# Substitutions in a nanobody against a jacalin-type lectin domain

The target was a jacalin-type lectin domain-containing protein from Sistotremastrum.

Target sequence: MSELSGIFEYQPLPPNHSIYARFNIGSLSFEYTGSISSHSGNNIPLSSQYATVYFNNFGELIGQSTFQGTIGTIDRLTVEIKLSSGVLIRALLSSTYFPAAEIGGVGSWRLIQSSGTSIHSQAPED

Starting nanobody, numbered sequentially: QVQLQESGGGLVQPGGSLRLSCAASGTTSVLLGLGWYRQAPGKERELVASILLDGTTNYAESVEGRFTISRDNVKNTLYLQMNSLKPEDTAMYYCRDLIRQSWGQGTQVTVSS

This is the structural model for those sequences.
């Protein structure tokens, strides 16, 4: 079981209706963007700078997969998103989130190689 | 795997103070969030306090103003300062890595009247 650290965003309101997560290793980033097609509960957007993805091999961070998850689980302080591939995304919230949201949908991974960024670089013009 | 070891529990009179410690060891992974939980006899385990890497804290209402959670990121150690202890605070106290959802073995706090 491997893990990477990153960020998570929940934007359930128009026009987005989405989740987003990004996880980094060196100069590489693995982004998951999911379109929410089923939703119940809280629709207040949030973000977390403290997310982790759990996976068995990097092939699981490629292509399309469905997701199901809960925003505001485990003492109202946690996000849990389970992908059909078996990948698990967790994030920690800075304050309690209640009532919880239950979400599901379809998303895909995108692999991004950042230029060897220094304090002088500017994405994406670089 | 992260390993968590609690210490600092004991017997104390009502109104007293204790300081719990939790040493984290294992992989080199950053500990994004840590928490103290407690379980009193006949009750389910409950969150007492949590702290994120940036210092953001949350407290159960029953302990707010009396307990202070803190962390030392250099020593990988979590603390719980417990002041104005009450018999109702009697429980086994557990340290938890919130993102990995792993537990320590617990330390007993007993507040006897």
């Amino acid at each position: 079981m491997s893990e990477l650290s990153g960020i998570f965003e929940y934007q359930p309101l128009p026009p987005n209706h989405s989740i987003y997560a990004r996880f980094n290793i060196g100069s590489l980033s693995f982004e998951y963007t999911g379109s929410i097609s089923s939703h119940s509960g809280n629709n207040i957007p949030l973000s977390s700078q403290y997310a982790t993805v759990y996976f068995n091999n990097f092939g699981e961070l490629i292509g399309q997969s469905t997701f199901q998850g809960t925003i505001g689980t485990i003492d109202r302080l946690t996000v849990e998103i389970k992908l059909s591939s078996g990948v698990l995304i967790r994030a920690l919230l800075s304050s309690t989130y209640f009532p919880a949201a239950e979400i599901g949908g379809v998303g895909s991974w995108r692999l991004i190689q950042s230029s060897g960024t220094s304090i002088h670089s500017q994405a994406p013009e670089d | 795997q992260v390993q968590l070891q609690e210490s600092g529990g004991g017997l104390v009179q009502p109104g007293g103070s204790l300081r719990l410690s939790c040493a984290a060891s294992g992989t080199t992974s950053v500990l994004l969030g840590l928490g103290w939980y407690r379980q009193a006899p006949g009750k389910e385990r409950e969150l007492v306090a949590s702290i994120l890497l940036d210092g953001t804290t949350n407290y159960a209402e029953s302990v707010e103003g009396r307990f202070t959670i803190s962390r030392d990121n250099v020593k990988n150690t979590l603390y719980l300062q417990m002041n104005s202890l009450k018999p109702e605070d009697t429980a086994m106290y557990y340290c938890r890595d919130l993102i990995r959802q792993s537990w320590g073995q617990g330390t007993q706090v007993t507040v006897s009247s």

All structures and outcomes here were computed by a model, and none was verified experimentally.

## Leu32 to Phe, Leu52 to Ile, Ile99 to Phe

Changing the binder's Leu32 to Phe, Leu52 to Ile and Ile99 to Phe, one in each CDR, was predicted to impair binding severely. Both leucines had rested on target Tyr50, and Ile99 against target Thr52, Arg90, Ala91 and Leu92. The variant could not be placed reliably, perhaps because the new shapes fitted poorly.

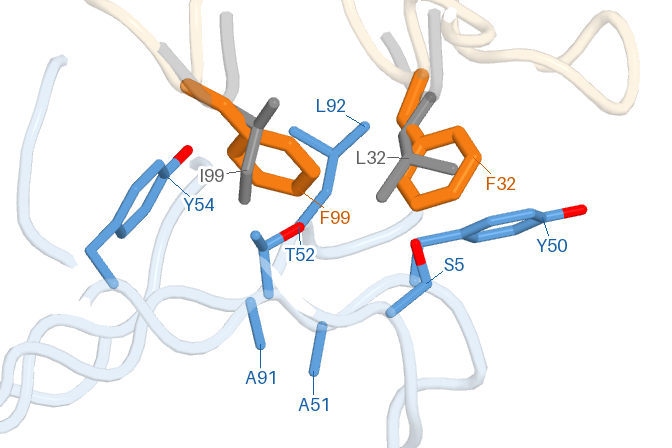
Ile99 to Phe and Leu32 to Phe (old side chains gray, new orange), with target residues including Tyr50, Thr52 and Leu92 in blue. These views use one predicted model apiece and draw its polar contacts as dashes; the discussion ignores those that don't recur across predictions.

## Leu52 to Tyr, Ile99 to Val, Gln101 to Phe

Combining Leu52 to Tyr, Ile99 to Val and Gln101 to Phe gave a large predicted loss. Leu52 had covered target Tyr50, Leu92 and Ser94, while the two CDR3 residues met target Arg90. No dependable pose emerged to show which substitution mattered.

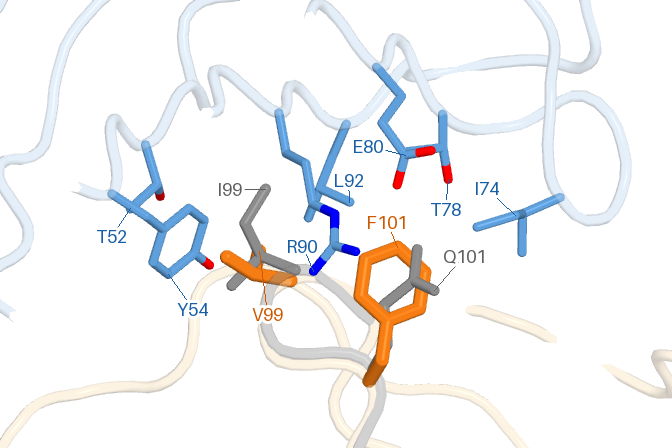
Ile99 to Val and Gln101 to Phe near target Glu80, Arg90 and Leu92.

## Asp54 to Asn

With Asp54 to Asn in CDR2, the nanobody was expected to be a much stronger binder, and it became the incumbent. Asn kept the same packing and backbone hydrogen bond with target Tyr50, while binder Gln101 gained a hydrogen bond to target Glu80. That bond or the loss of a negative charge may have helped, but the local contacts did not explain the result.

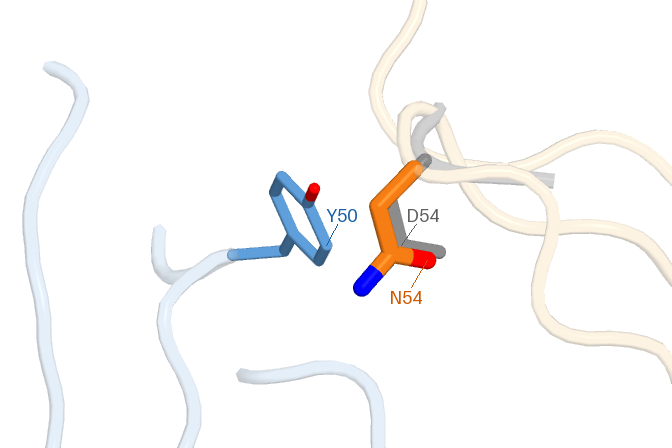
Asp54 to Asn beside target Tyr50.

## Ser29 to Leu, Leu53 to Lys, Asn54 to Asp

Ser29 to Leu, Leu53 to Lys and the reversal of Asn54 to Asp together brought a predicted gain and were carried forward. Position 29 in CDR1 made no lasting contact either way. Lys53 lay against target Tyr50 as Leu had, which its long aliphatic stem permits, and Asp54 added a hydrogen bond to that tyrosine. Their contributions could not be separated.

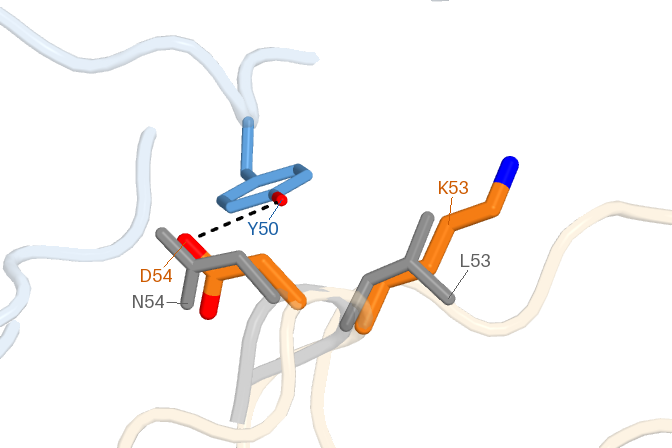
Asn54 to Asp and Leu53 to Lys around target Tyr50.

## Leu52 to Phe, Arg96 to Leu

The variant with Leu52 to Phe and Arg96 to Leu was far inferior by the score. It had no convincing binding mode. A phenyl ring may have crowded target Tyr50 and Leu92, and although Arg96 in CDR3 had only grazed target Ile74 and Asp75, its charge may have complemented the aspartate.

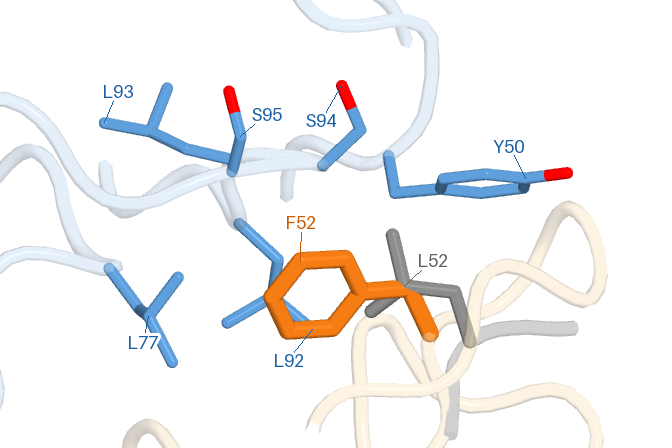
Leu52 to Phe, overlaid on the earlier pose, with target Tyr50, Leu92 and Ser94.

## Asp54 to Asn alongside Leu29 and Lys53

Repeating Asp54 to Asn on this incumbent left predicted binding essentially unchanged, so Asp stayed. The extra hydrogen bond to target Tyr50 disappeared, while the backbone bond and packing remained. The substitution's value apparently depended on the surrounding sequence.

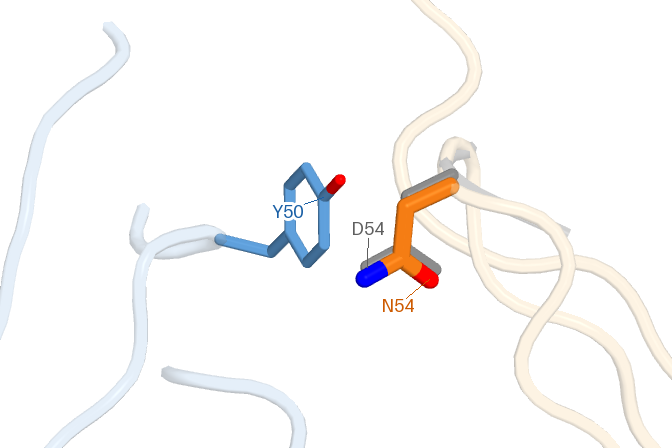
Asp54 to Asn next to target Tyr50.

## Asp54 to Asn, Gln101 to Leu

Pairing Asp54 to Asn with Gln101 to Leu was predicted to improve binding, and both entered the incumbent. Leu101 gave up glutamine's hydrogen bond to target Glu80, stayed against target Arg90 and reached target Ile74. Since Asn54 alone had just been neutral, the gain probably came from the leucine and its new hydrophobic contact.

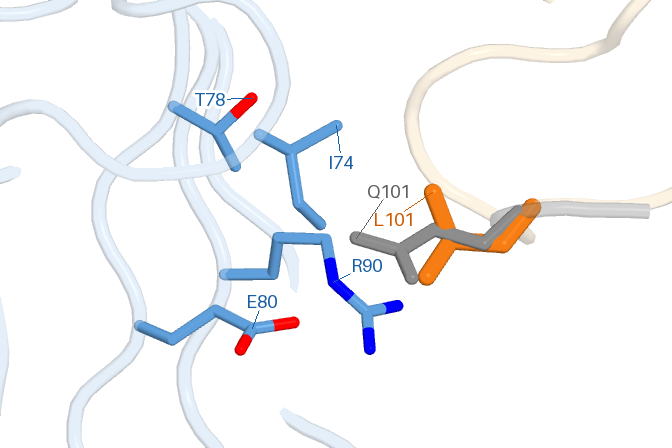
Gln101 to Leu among target Ile74, Glu80 and Arg90.

## Leu52 to Ile, Asn58 to Asp, Leu98 to Ser

A large predicted loss followed Leu52 to Ile, Asn58 to Asp and Leu98 to Ser. Both leucines had contacted target Leu92, while Asn58 in CDR2 had touched target Leu77 and hydrogen-bonded to the backbone of target Ser94. The new pose was uncertain, but serine offers little hydrophobic surface and aspartate lacks asparagine's amide donor, so either could have contributed.

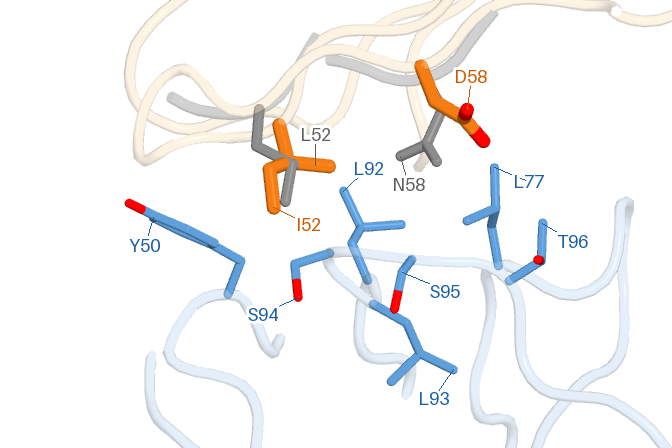
Leu52 to Ile and Asn58 to Asp, superposed on the earlier pose, near target Leu77, Leu92 and Ser94.

## Leu52 to Phe, Leu101 to Gly

Leu52 to Phe with Leu101 to Gly was expected to make a much weaker binder. The model settled on no clear complex. Glycine removed the side chain that had met target Ile74 and Arg90, and Phe52 may again have been too bulky.

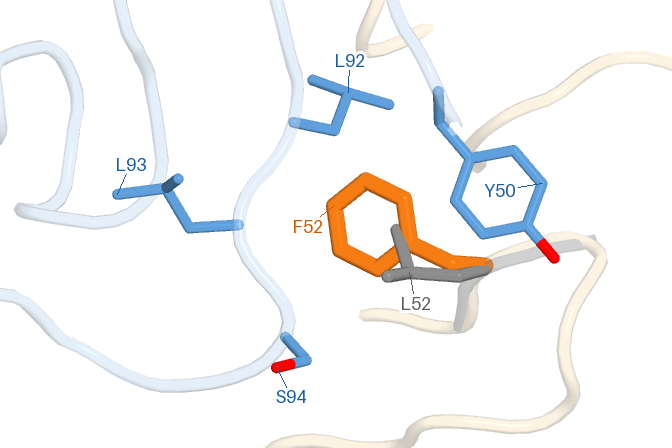
Leu52 to Phe, laid onto the earlier pose, beside target Tyr50, Leu92 and Ser94.

## Gly33 to Asp, Leu98 to Met

Gly33 to Asp and Leu98 to Met were together predicted to impair binding greatly. Gly33 in CDR1 had just brushed target Leu92, against which Leu98 in CDR3 sat. A carboxylate beside that nonpolar contact could be costly, as could a more flexible methionine, though there was no trustworthy pose to check.

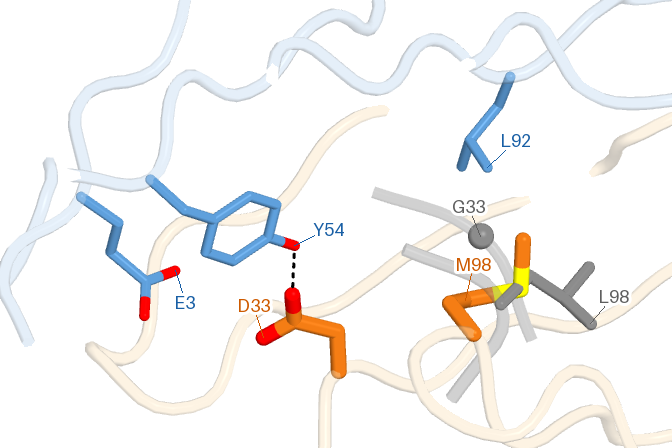
Leu98 to Met and Gly33 to Asp with target Glu3, Tyr54 and Leu92.

## Ile99 to Trp

On its own, Ile99 to Trp produced a large predicted loss. Isoleucine had nestled among target Thr52, Arg90, Ala91 and Leu92, with backbone hydrogen bonds to target Tyr54 and Arg90. The nanobody no longer docked with confidence, suggesting that an indole was too big for this site on the target's strands.

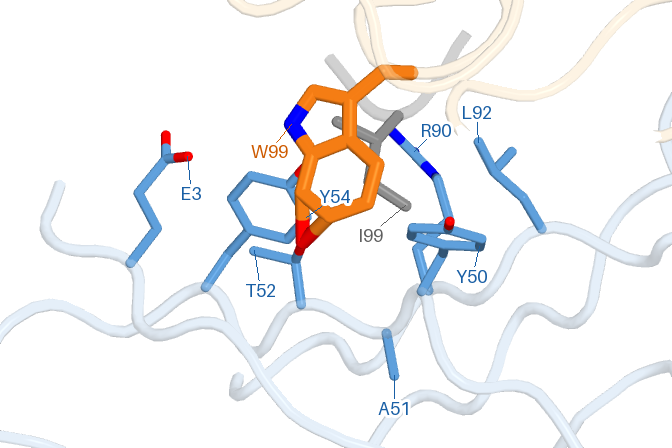
Ile99 to Trp among target Thr52, Tyr54, Arg90 and Leu92.

## Arg96 to Lys, Leu101 to Ile

Arg96 to Lys plus Leu101 to Ile was far inferior to the incumbent by the score. Lys96 lost arginine's marginal contact with target Ile74, while Ile101 left Ile74 and only skimmed target Arg90. Isoleucine branches nearer the backbone and may have lacked leucine's reach, although a role for Arg96 remained possible.

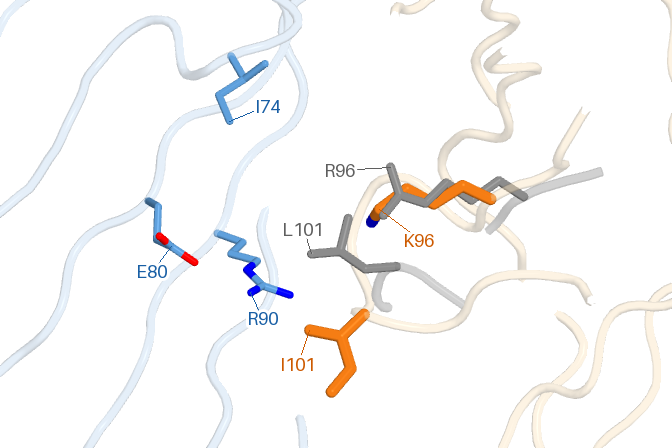
Leu101 to Ile and Arg96 to Lys near target Ile74, Glu80 and Arg90.

## Leu52 to Gly, Asn58 to Tyr, Ile99 to Arg

The variant carrying Leu52 to Gly, Asn58 to Tyr and Ile99 to Arg was expected to be a far weaker binder. Its placement was unresolved. In the old pose, glycine would uncover target Leu92, tyrosine would replace the amide bonded to target Ser94, and arginine would bring like charge near target Arg90, all plausible costs.

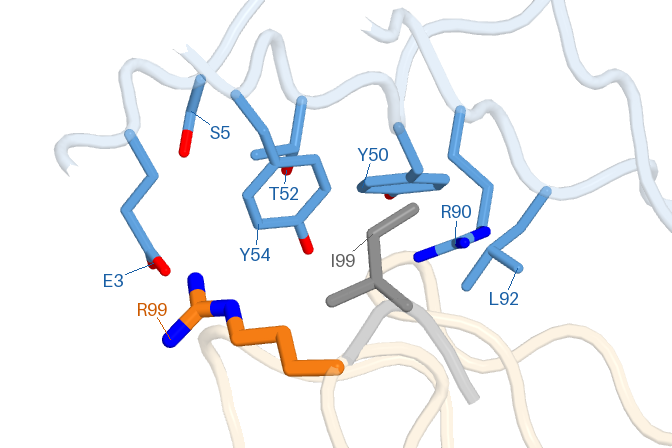
Ile99 to Arg, overlaid on the earlier pose, with target Thr52, Tyr54 and Arg90.

## Lys53 to Leu, Asn58 to Lys

Lys53 to Leu together with Asn58 to Lys led to a steep predicted loss. No reliable complex was found. Leu53 had sat against target Tyr50 in earlier designs, so suspicion fell more on Lys58, a long, charged replacement for the compact amide beside target Leu77 and Ser94.

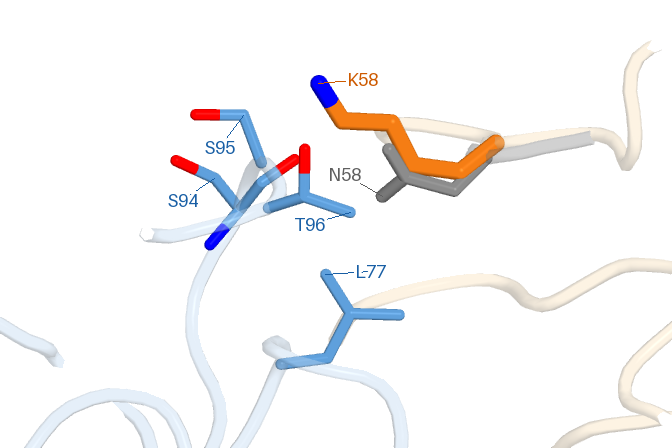
Asn58 to Lys, superposed on the earlier pose, near target Leu77 and Ser94.

## Leu32 to Ile, Leu52 to Tyr

With Leu32 to Ile and Leu52 to Tyr, the variant was inferior by the score. Both residues stayed on target Tyr50, and Ile32 also reached target Leu92. Tyr52 kept target Leu92 but traded target Ser94 for Leu93, hydrogen-bonding to its backbone. These added contacts did not account for the loss.

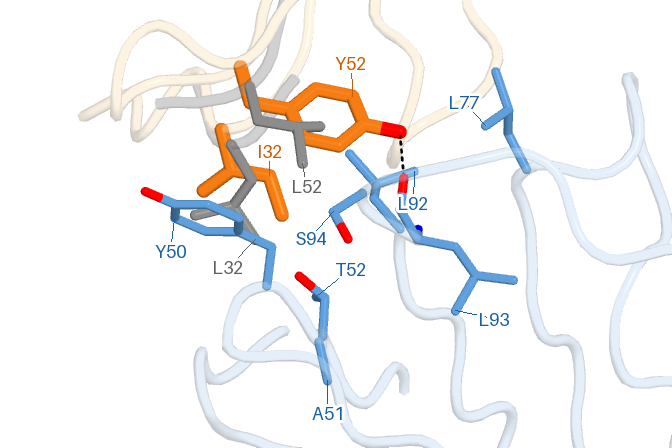
Leu52 to Tyr and Leu32 to Ile with target Tyr50, Leu92, Leu93 and Ser94.

## Leu32 to Lys, Thr56 to Asp

Leu32 to Lys with Thr56 to Asp made no appreciable difference to predicted binding, and the incumbent stood. Lys32 hydrogen-bonded to target Ser5 and Thr52 and lay along target Ser5, Tyr50 and Ala51. In CDR2, Asp56 kept threonine's contact with target Ser94 and added a hydrogen bond. The new bonds may only have repaid the cost of stripping water from charged groups.

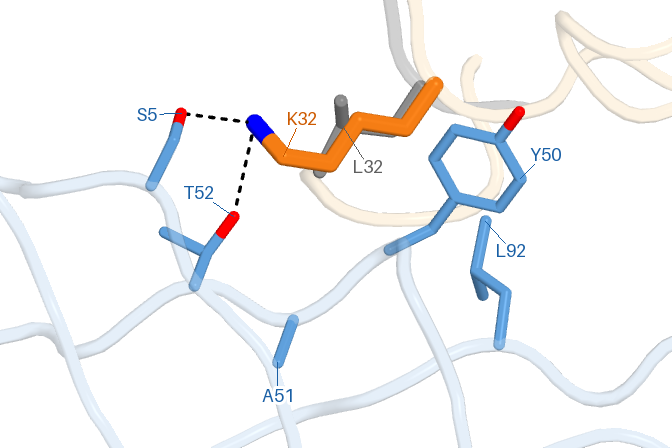
Leu32 to Lys beside target Ser5, Tyr50, Ala51 and Thr52.

## Ile99 to Val

Shortening Ile99 to Val was predicted to impair binding. Valine retained the backbone hydrogen bonds and the packing against target Arg90 and Leu92, but lost target Thr52 and Ala91. Isoleucine's extra carbon seemed to fill useful space.

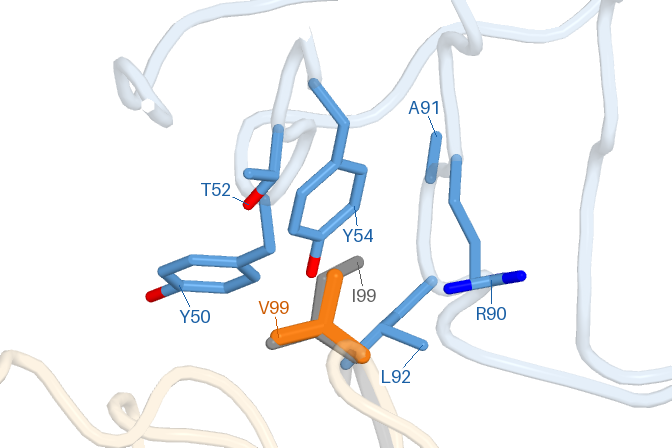
Ile99 to Val among target Thr52, Arg90, Ala91 and Leu92.

## The final design and what the target favored

The best design carried Ser29 to Leu, Leu53 to Lys, Asp54 to Asn and Gln101 to Leu. Its interface was modelled confidently, and it was expected to be a much stronger binder than the start.

Final sequence: QVQLQESGGGLVQPGGSLRLSCAASGTTLVLLGLGWYRQAPGKERELVASILKNGTTNYAESVEGRFTISRDNVKNTLYLQMNSLKPEDTAMYYCRDLIRLSWGQGTQVTVSS

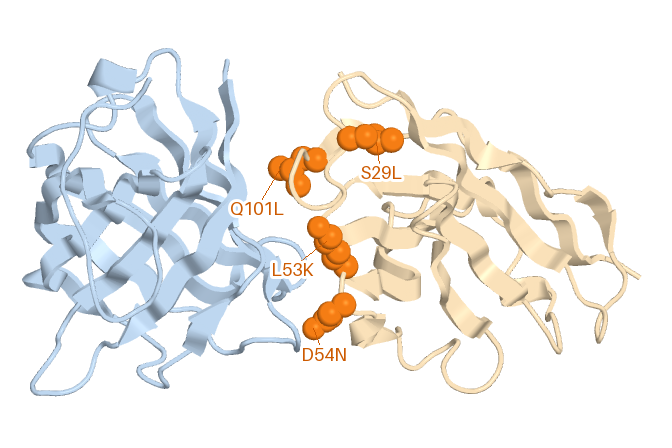
The final complex, with the target pale blue, the binder pale orange and side chains differing from the start as orange spheres.

The predictions favored closely fitted aliphatic side chains against the target strand bearing Arg90 and Leu92. The evidence was clearest for binder Ile99, where Val and Trp both lost ground, and for Leu101, which also reached target Ile74. Leu52, Leu98 and the amide of Asn58 looked worth keeping, although they were only changed in combination. Framework Tyr37 and Leu47 against target Asp75, and the salt bridge from binder Arg100 to target Glu3, persisted untested.

Around target Tyr50 and Ser94 there was more latitude: binder position 54 accepted Asn or Asp depending on context, and Lys53 and the Lys32 and Asp56 pair were accommodated. The predictions disfavored variants that put aromatic bulk, charge or gaps into the aliphatic core, and extra hydrogen bonds were no dependable route to a predicted gain.